The target is a bacterial NIPSNAP domain-containing protein.

Target sequence: MSILFFQYWDVIQGKEAEHSRYVINTYLPEITTLGFVPVGGYYVEVGFGPRIIAAFSSESLDDISKIVTGKSFRDLTLTLKKYVINFKNLILEPDGTVQLGRYPIQKGVWKYNQYYDIRPEMKSEYEHFVINEYLPAMQKIEYGKVTNCWNVVLGGFCEIVLESTFKDSEGIGRLLRNEEFRKVTGRLKREFVTNYTNRILRSTKLFSEPRWFTL

Starting minibinder sequence: GSELFESLEDIYDEARDAYENGDIDDDDLFDLDLTVEFFERMGEEYDDDAVKFLASQLRSLAEEIRRRR

Folding the sequences together gives this model.
């Protein structure tokens, strides 16, 4: 079971080429050498920023701690900050109800992600609802699927990230008009969670055939 | 493409009906805002005039709903 390390940032206007060159040729290879495995890169099309999400996996929180407190990581991120602003780091772990295994390399996909806090008094009812009502309703959808649910360990704005994956923008459009999805999401929002928000992501186009992010 | 337009058309019709029946709450309006932004961006991405136009109509509907609340 993998721990996820996500980094968010916005590219400084006018520095897009330098940003892409640094990330592809230096940042990703060096982060990999330190022990993070790049597993995805996303652009936030709709919803709150920052706009770029870089997703990495690691085997443990201990490994993440050693890397992020090291001089090499600090030097790499200091250089990155020449090209980006609003830089954020998050640590995520599988919540145990939806996670189907390790997070696979994400390639050519669209995401609909839901973010929220579980009402403390409703924890058991929330878990029962997700397993017995939400997931079965989503399994009826042929054009996408719920792929992961994570607890945010550190650095986030919410407790839970619920990830659904679609092959194209038409799948997102179909989800948005889907009456069953709206009904189960409405129940989720009313009965079990607070501070609900969402985002629509797609695999980044920073490099046409990304060696690390989207395969 | 045409599938995006069909999805948007269904959404517009449902939102219009719900508004006329007084069935829209703050959560529905929030979800509508995200939906409008998505289809506006897809209209621009694919240079699809039909999607652009209907997304603008959905945005106008959302603004009308806010003015009356």
């Amino acid at each position: 079971m993998s721990i996820l390390f996500f980094q968010y940032w916005d590219v400084i206007q006018g520095k897009e080429a330098e940003h892409s060159r640094y990330v592809i040729n230096t940042y990703l290879p060096e982060i990999t050498t330190l022990g993070f495995v790049p597993v995805g890169g996303y652009y936030v099309e709709v919803g709150f920023g920052p706009r770029i999400i870089a997703a990495f996996s690691s085997e443990s929180l201990d490994d993440i701690s050693k890397i992020v407190t090291g001089k090499s990581f600090r030097d790499l991120t200091l250089t990155l900050k020449k090209y980006v602003i609003n830089f954020k780091n998050l640590i995520l772990e599988p919540d145990g109800t939806v996670q189907l295994g390790r997070y696979p390399i994400q390639k050519g996909v669209w995401k609909y992600n839901q973010y929220y806090d579980i009402r403390p008094e409703m924890k058991s009812e929330y878990e029962h609802f997700v397993i017995n009502e939400y997931l079965p309703a989503m399994q009826k959808i042929e054009y996408g699927k719920v792929t992961n649910c994570w607890n945010v360990v550190l650095g986030g704005f919410c407790e839970i990230v619920l990830e659904s994956t679609f092959k194209d923008s038409e799948g997102i459009g179909r989800l948005l008009r889907n009456e069953e999805f709206r009904k189960v999401t409405g129940r989720l929002k009313r009965e079990f969670v607070t501070n609900y928000t969402n985002r629509i992501l797609r695999s980044t186009k920073l490099f046409s055939e990304p060696r690390w992010f989207t395969l | 493409g045409s599938e995006l337009f069909e999805s948007l058309e269904d959404i517009y019709d449902e939102a219009r009906d719900a508004y006329e029946n007084g069935d829209i709450d703050d959560d529905d309006l929030f979800d509508l805002d995200l939906t409008v932004e998505f289809f506006e961006r897809m209209g621009e991405e694919y240079d699809d005039d039909a999607v652009k136009f209907l997304a603008s109509q959905l945005r106008s509907l959302a603004e009308e709903i806010r003015r009356r609340r």

All structures and binding effects described here are computed predictions, which only experiments could confirm.

## Variant 1: D10W, F38L, M42I

With D10W, F38L and M42I, predicted affinity decreased sharply from the starting design, the initial reference. Binder D10 had formed a salt bridge with target R177, M42 had rested on target W110, and F38 had nestled among target V46, S169, I172, L176 and I200. The variant could not be placed reliably. Leucine may have filled that largely hydrophobic patch less well than phenylalanine, but the three edits were not separated.

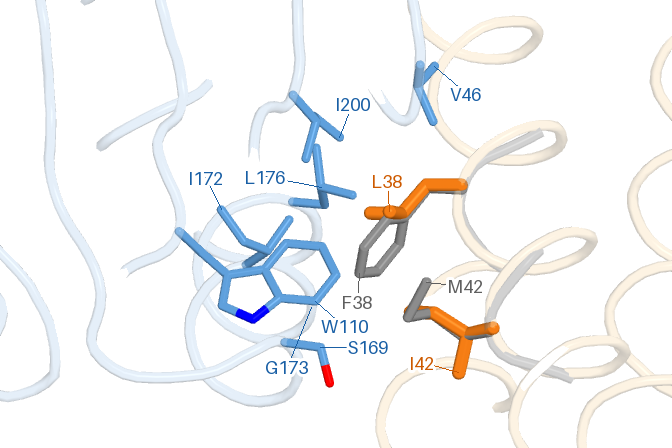
F38L and M42I overlaid on the reference pose near target V46, W110, I172, L176 and I200, with old side chains gray, new ones orange and target residues blue. The close-ups each come from a single predicted structure, whose polar contacts are dashed; some don't hold up in repeat predictions, and the text doesn't count them.

## Variant 2: G1S, T35S, E45L

The predicted effect of G1S, T35S and E45L was strongly positive, and this variant became the reference. In the binder's second helix, position 45 traded a salt bridge with target R202 for packing against target W110, whose broad indole ring plausibly suited leucine. Binder S1 gained a hydrogen bond to target E170, while position 35 still only grazed target L176. Binder L34 also shifted from target V46 and I200 toward Y112 and L176, so several changes could have contributed.

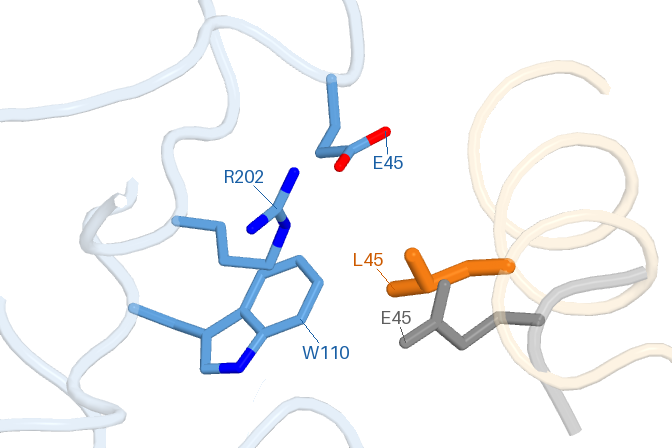
Binder edit E45L beside target E45, W110 and R202.

## Variant 3: D27Q, D31S, F39S

D27Q, D31S and F39S made the design far less likely to bind, by the model. The two aspartates in the second helix had paired with target R190 and K189, respectively. Both salt bridges disappeared, as did the faint contact of binder F39 with target G173 and L176, and the binder shifted position. The acidic pair may have helped align the helix against this basic stretch.

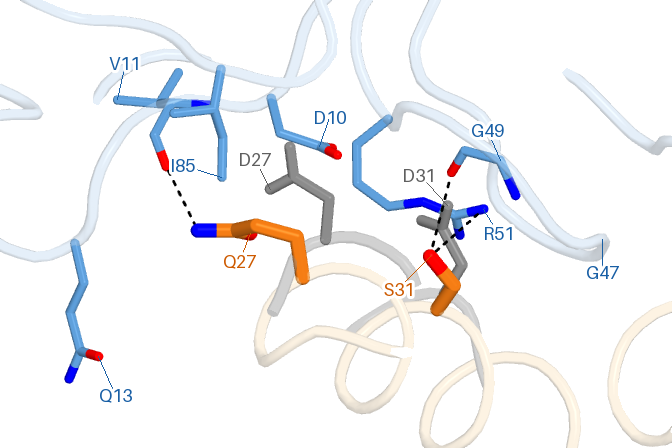
D27Q and D31S, with the reference binder overlaid on the new pose, near target V11, Q13 and R51.

## Variant 4: E3W, L34Q, F38V

Combining E3W, L34Q and F38V had a strongly negative predicted effect. In the reference, binder E3 had paired with target R174, L34 had lain against target Y112, L176 and N198, and F38 had filled the neighboring patch. No dependable pose emerged for the variant. A polar glutamine and a small valine probably weakened the hydrophobic center of the interface together.

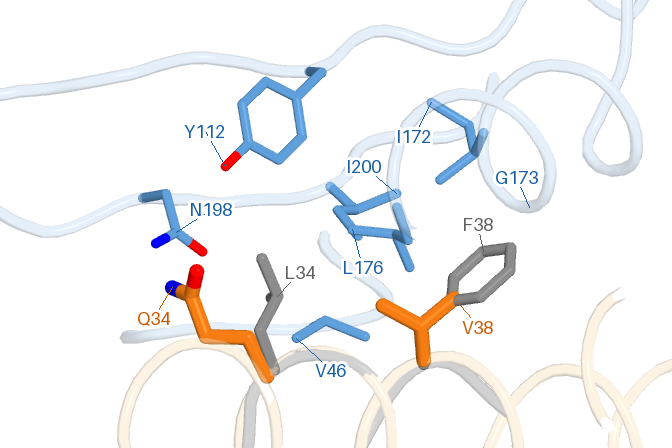
F38V and L34Q overlaid on the reference pose, with target V46, Y112, I172, L176, N198 and I200.

## Variant 5: S7D, L45D, R68A

Predicted affinity decreased greatly with S7D, L45D and R68A. In the first helix, D7 gained contacts, including a salt bridge to target R177, and position 68 in the third helix remained off the interface. Binder D45, however, gave up the packing on target W110 and brought a negative charge close to the target's own E45. That lost packing and likely repulsion may have outweighed the new bridge.

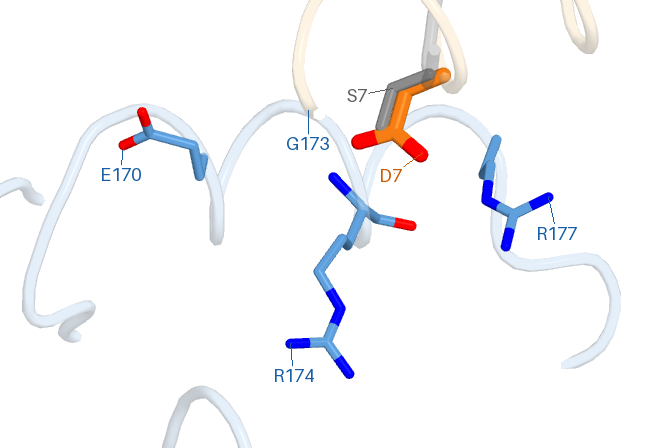
S7D among target E170, G173, R174 and R177.

## Variant 6: I24L, A62L

I24L and A62L left predicted affinity essentially unchanged, and the reference was kept. Neither binder position 24, in a loop, nor position 62, in the third helix, had a consistent target contact before or after. The binder apparently accommodated leucine at both sites.

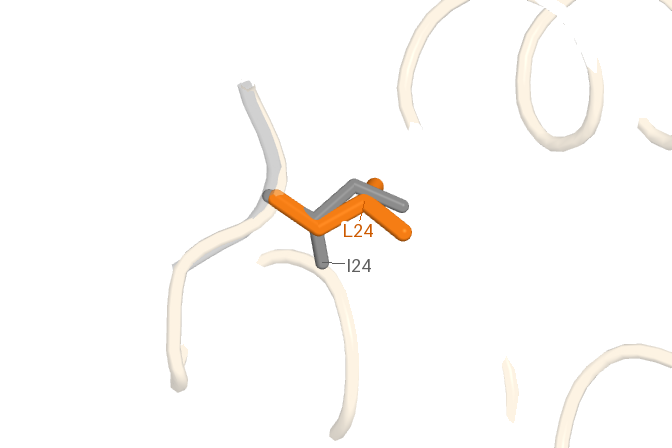
I24L in the binder, with no target residue near enough to show.

## Variant 7: E3I, R41K

A design carrying E3I and R41K was much less likely to bind, by the model. Binder I3 lay against target E170 and R174 but could not keep the salt bridge to the latter. Binder R41 had paired with target E45 and leaned on target V46. Lysine instead hydrogen-bonded to the backbone of that glutamate and approached the positively charged target R51. The bridge from binder D27 to target R190 also vanished, so poorer charge pairing was a plausible cause.

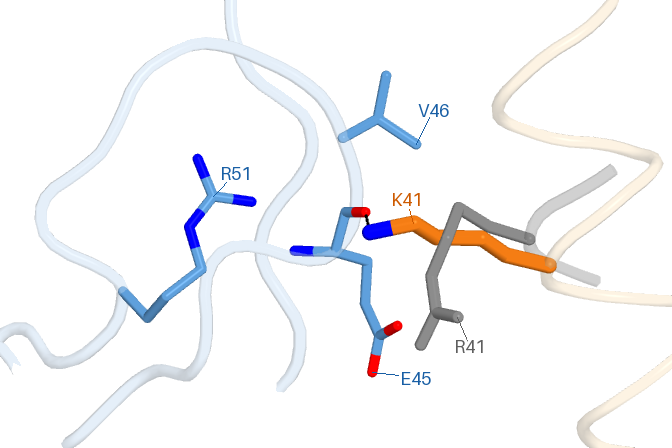
R41K next to target E45, V46 and R51.

## Variant 8: E14D, Y19F, L45H

For E14D, Y19F and L45H, the predicted effect was negative. Binder D14 preserved the salt bridge to target R182 and remained near the like-charged target E179, while position 19 stayed out of contact. The clearer change was at binder position 45, where histidine only brushed target W110 and its neighbors. Losing the leucine packing may have mattered, although binder D27 also lost its bridge to target R190.

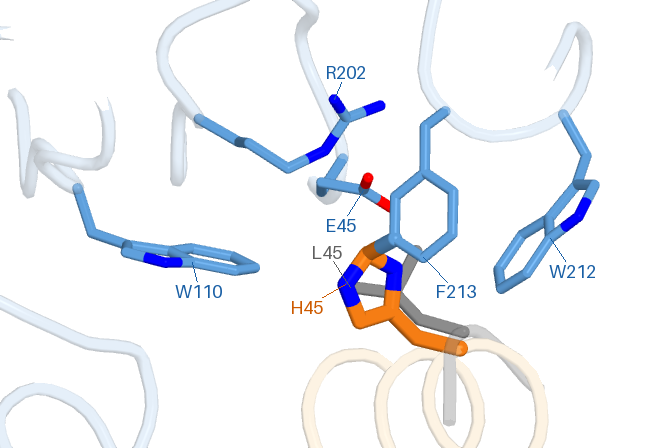
L45H with target E45, W110, R202, W212 and F213.

## Variant 9: D31E, R41H, Y46I

D31E, R41H and Y46I brought a large decrease in predicted affinity. All three altered polar contacts along the second helix: D31 with target K189, R41 with target E45, and Y46 with target S169. The variant's pose was too uncertain to interpret. Chemically, a short and mostly neutral histidine is a poor substitute for arginine in a salt bridge, and isoleucine lacks the hydrogen-bonding hydroxyl of tyrosine.

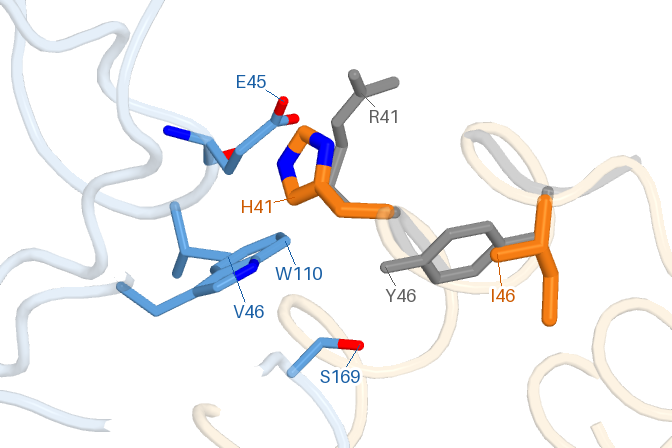
R41H and Y46I overlaid on the reference pose beside target E45, V46, W110 and S169.

## Variant 10: F38T, R41N

By the model, F38T with R41N left the design far less likely to bind. Threonine removed the aromatic ring that had met target V46, I172, L176 and I200, and asparagine removed the charge that had paired with target E45. No reliable complex was obtained, but both replacements were probably too short and polar to cover the original nonpolar contacts.

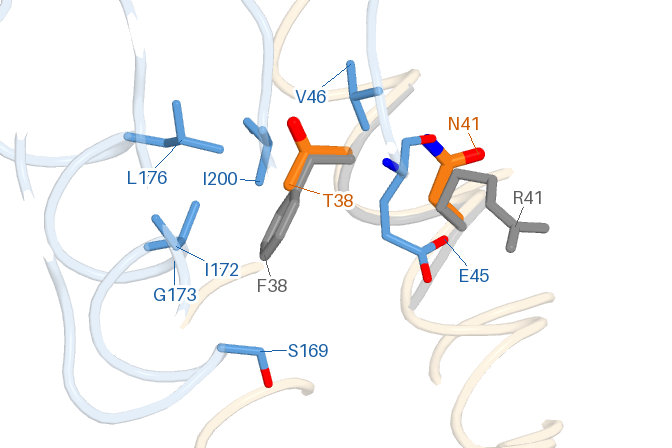
F38T and R41N overlaid on the reference pose, with target E45, V46, I172, L176 and I200.

## Variant 11: D27Y, R41K

Predicted affinity decreased with D27Y and R41K. Binder Y27 found no lasting contact to replace the salt bridge with target R190, and K41 only skimmed target E45 and V46. Elsewhere, binder D28 picked up a bridge to target K189 and binder F30 settled against target N198. These gains apparently did not make up for the two lost charge pairs.

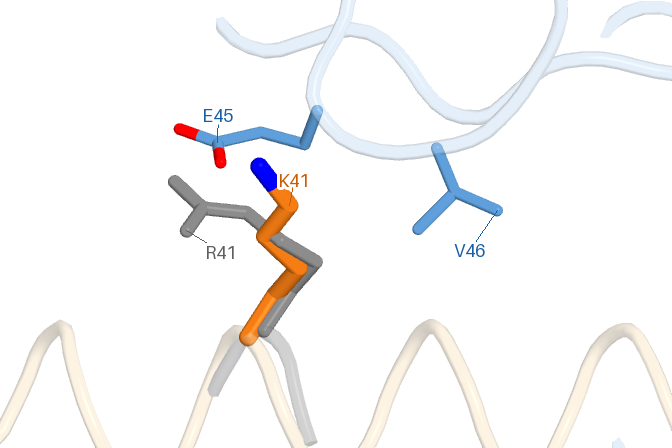
R41K alongside target E45 and V46.

## Variant 12: L45K, Y46L

The pair L45K and Y46L had a large negative predicted effect. Binder K45 formed a salt bridge with target E45, but it no longer rested on target W110 and sat near the positive target R202. Binder L46 lost the tyrosine's hydrogen bond and packing with target S169. With target charges of both signs nearby, position 45 may be an awkward place for any charged residue, though its share of this result was not isolated.

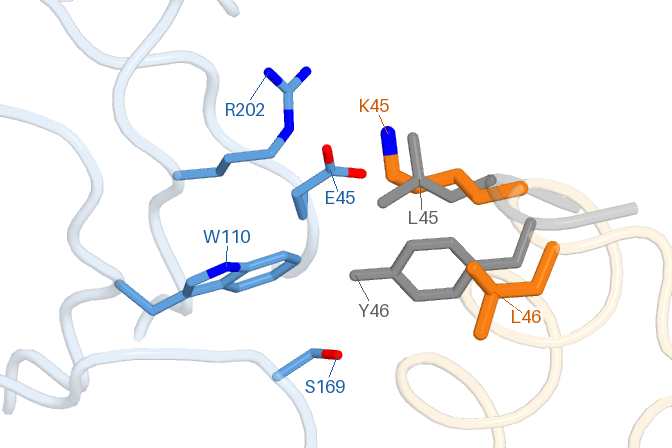
L45K and Y46L near target E45, W110, S169 and R202.

## Variant 13: S1K, E3D

With S1K and E3D, the design was about as likely to bind as the reference, by the model, and neither edit was kept. Binder D3 retained the packing on target E170 and the bridge to target R174, whereas K1 lost the hydrogen bond to target E170. That bond therefore seemed dispensable, which indirectly suggested that it had contributed little in variant 2.

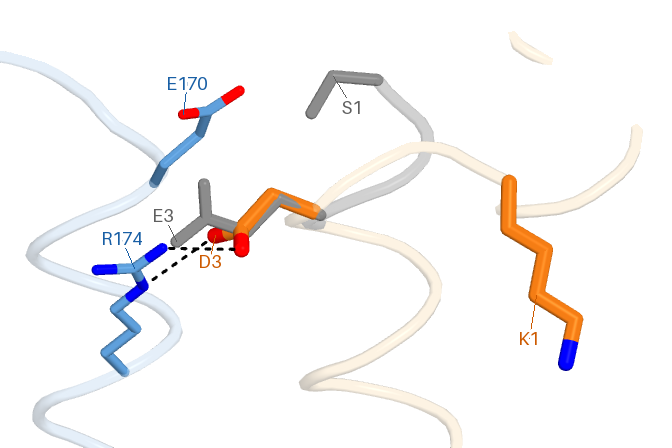
E3D and S1K with target E170 and R174.

## Variant 14: L4F, E14D, F38M

Predicted affinity decreased steeply after L4F, E14D and F38M. Binder L4 had lain against target E170, E14 had paired with target R182, and F38 had occupied the patch around target I172 and L176. The variant had no trustworthy pose. Methionine is hydrophobic but flexible, so it may have been unable to replace a flat, rigid ring, although the other edits could also have contributed.

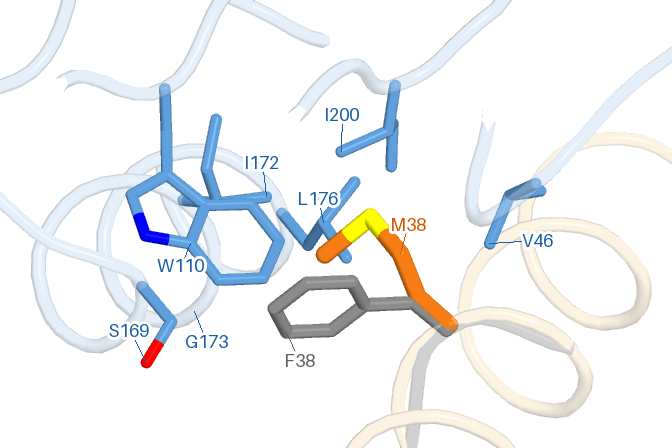
F38M overlaid on the reference pose among target V46, S169, I172, L176 and I200.

## Variant 15: E9R, D10I

E9R and D10I increased predicted affinity, and this variant became the reference. In the first helix, position 10 lost its salt bridge with target R177 but still packed against that residue. Isoleucine may have suited the hydrocarbon stem of the arginine while avoiding the cost of stripping water from an aspartate. Binder position 9 had no stable target contact in either form, though it changed the overall charge. The contacts alone did not explain the gain.

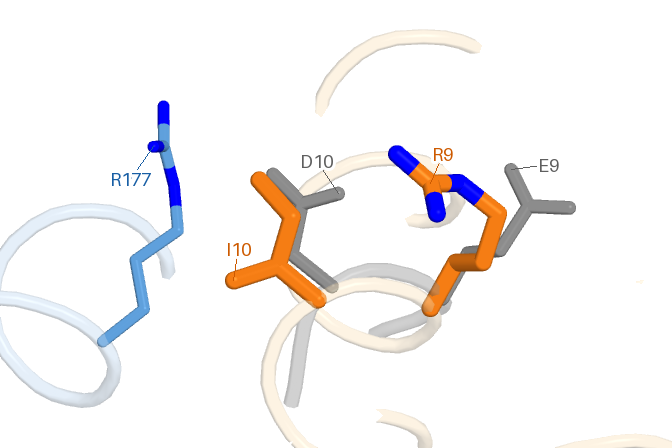
D10I and E9R shown with target R177.

## Variant 16: E3A, Y19F

The predicted effect of E3A and Y19F was roughly neutral, so the reference stayed. Binder A3 still touched target E170 but lost the bridge to target R174. Position 19 remained off the interface, and binder F30 gained packing on target K189. The R174 bridge thus appeared expendable, making its loss an unlikely sole explanation for variant 7.

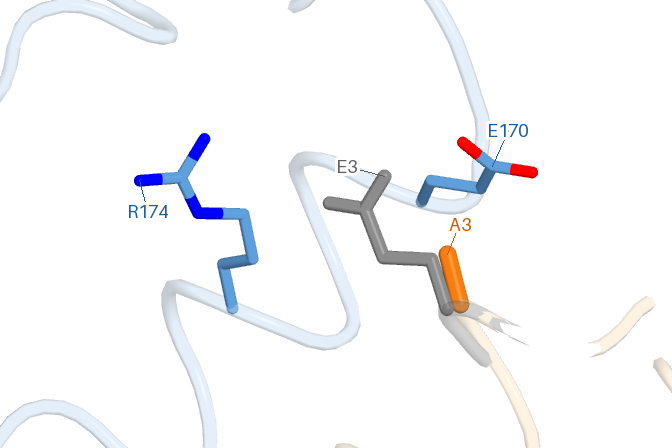
E3A beside target E170 and R174.

## Variant 17: S1H, I11E, L34Y

Together, S1H, I11E and L34Y made binding much less likely, by the model. Binder S1 had hydrogen-bonded to target E170, I11 had packed against target L176 and R177, and L34 had fitted among target Y112, L176 and N198. The new complex could not be modelled with confidence. Glutamate may have put a charge against a nonpolar surface, and tyrosine may have been too bulky for the leucine's site.

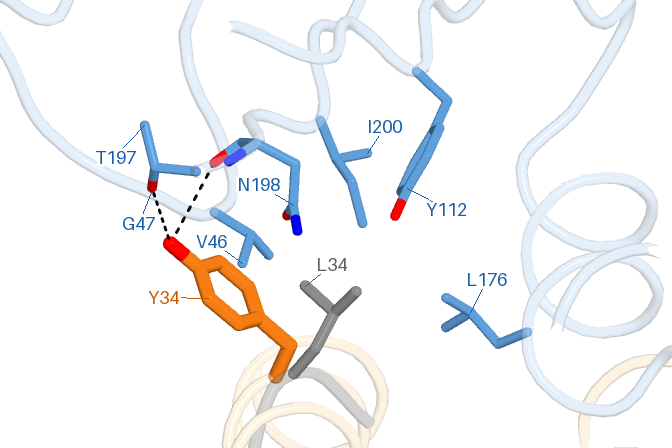
L34Y overlaid on the reference pose near target V46, Y112, L176, N198 and I200.

## The resulting design

Variant 15 was the best design overall, with predicted affinity greatly increased over the start. It carried G1S, T35S and E45L from variant 2, together with E9R and D10I.

Final sequence: SSELFESLRIIYDEARDAYENGDIDDDDLFDLDLSVEFFERMGELYDDDAVKFLASQLRSLAEEIRRRR

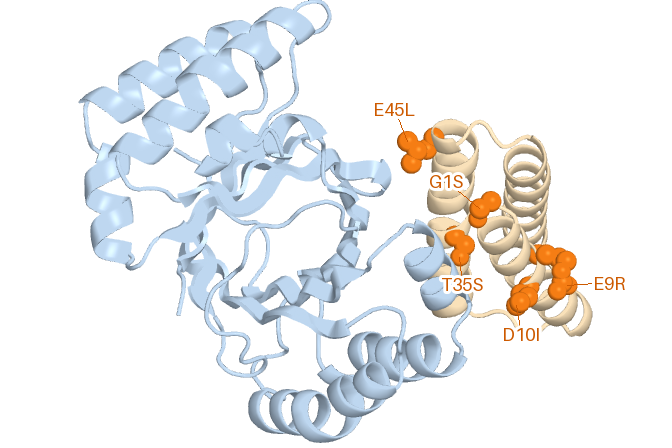
The whole final complex, with the target pale blue, the binder pale orange and side chains that differ from the start as orange spheres.

## What the predictions favored

The predictions favored a hydrophobic center formed by binder I11, L34 and F38 around target L176. Every variant that replaced F38, whether with leucine, valine, threonine or methionine, had much lower predicted affinity, as did those with glutamate at 11 or with glutamine or tyrosine at 34. Beside this center, the preferred design placed nonpolar M42 and L45 on target W110, and I10 on target R177. Because edits always came in groups, these preferences for individual positions remain inferences.

Around the center, the predictions favored complementary polar groups: aspartates at binder positions 27 and 31 for target R190 and K189, arginine at 41 for target E45, and tyrosine at 46 for target S169. Binder E14 also kept its pairing with target R182, while the polar contacts at binder positions 1 and 3 seemed optional. The changes to avoid, by the model, were removing the ring at 38, adding polarity to the center, replacing R41 even with lysine, giving up the acids that faced the basic stretch, and putting a charged or polar side chain at 45.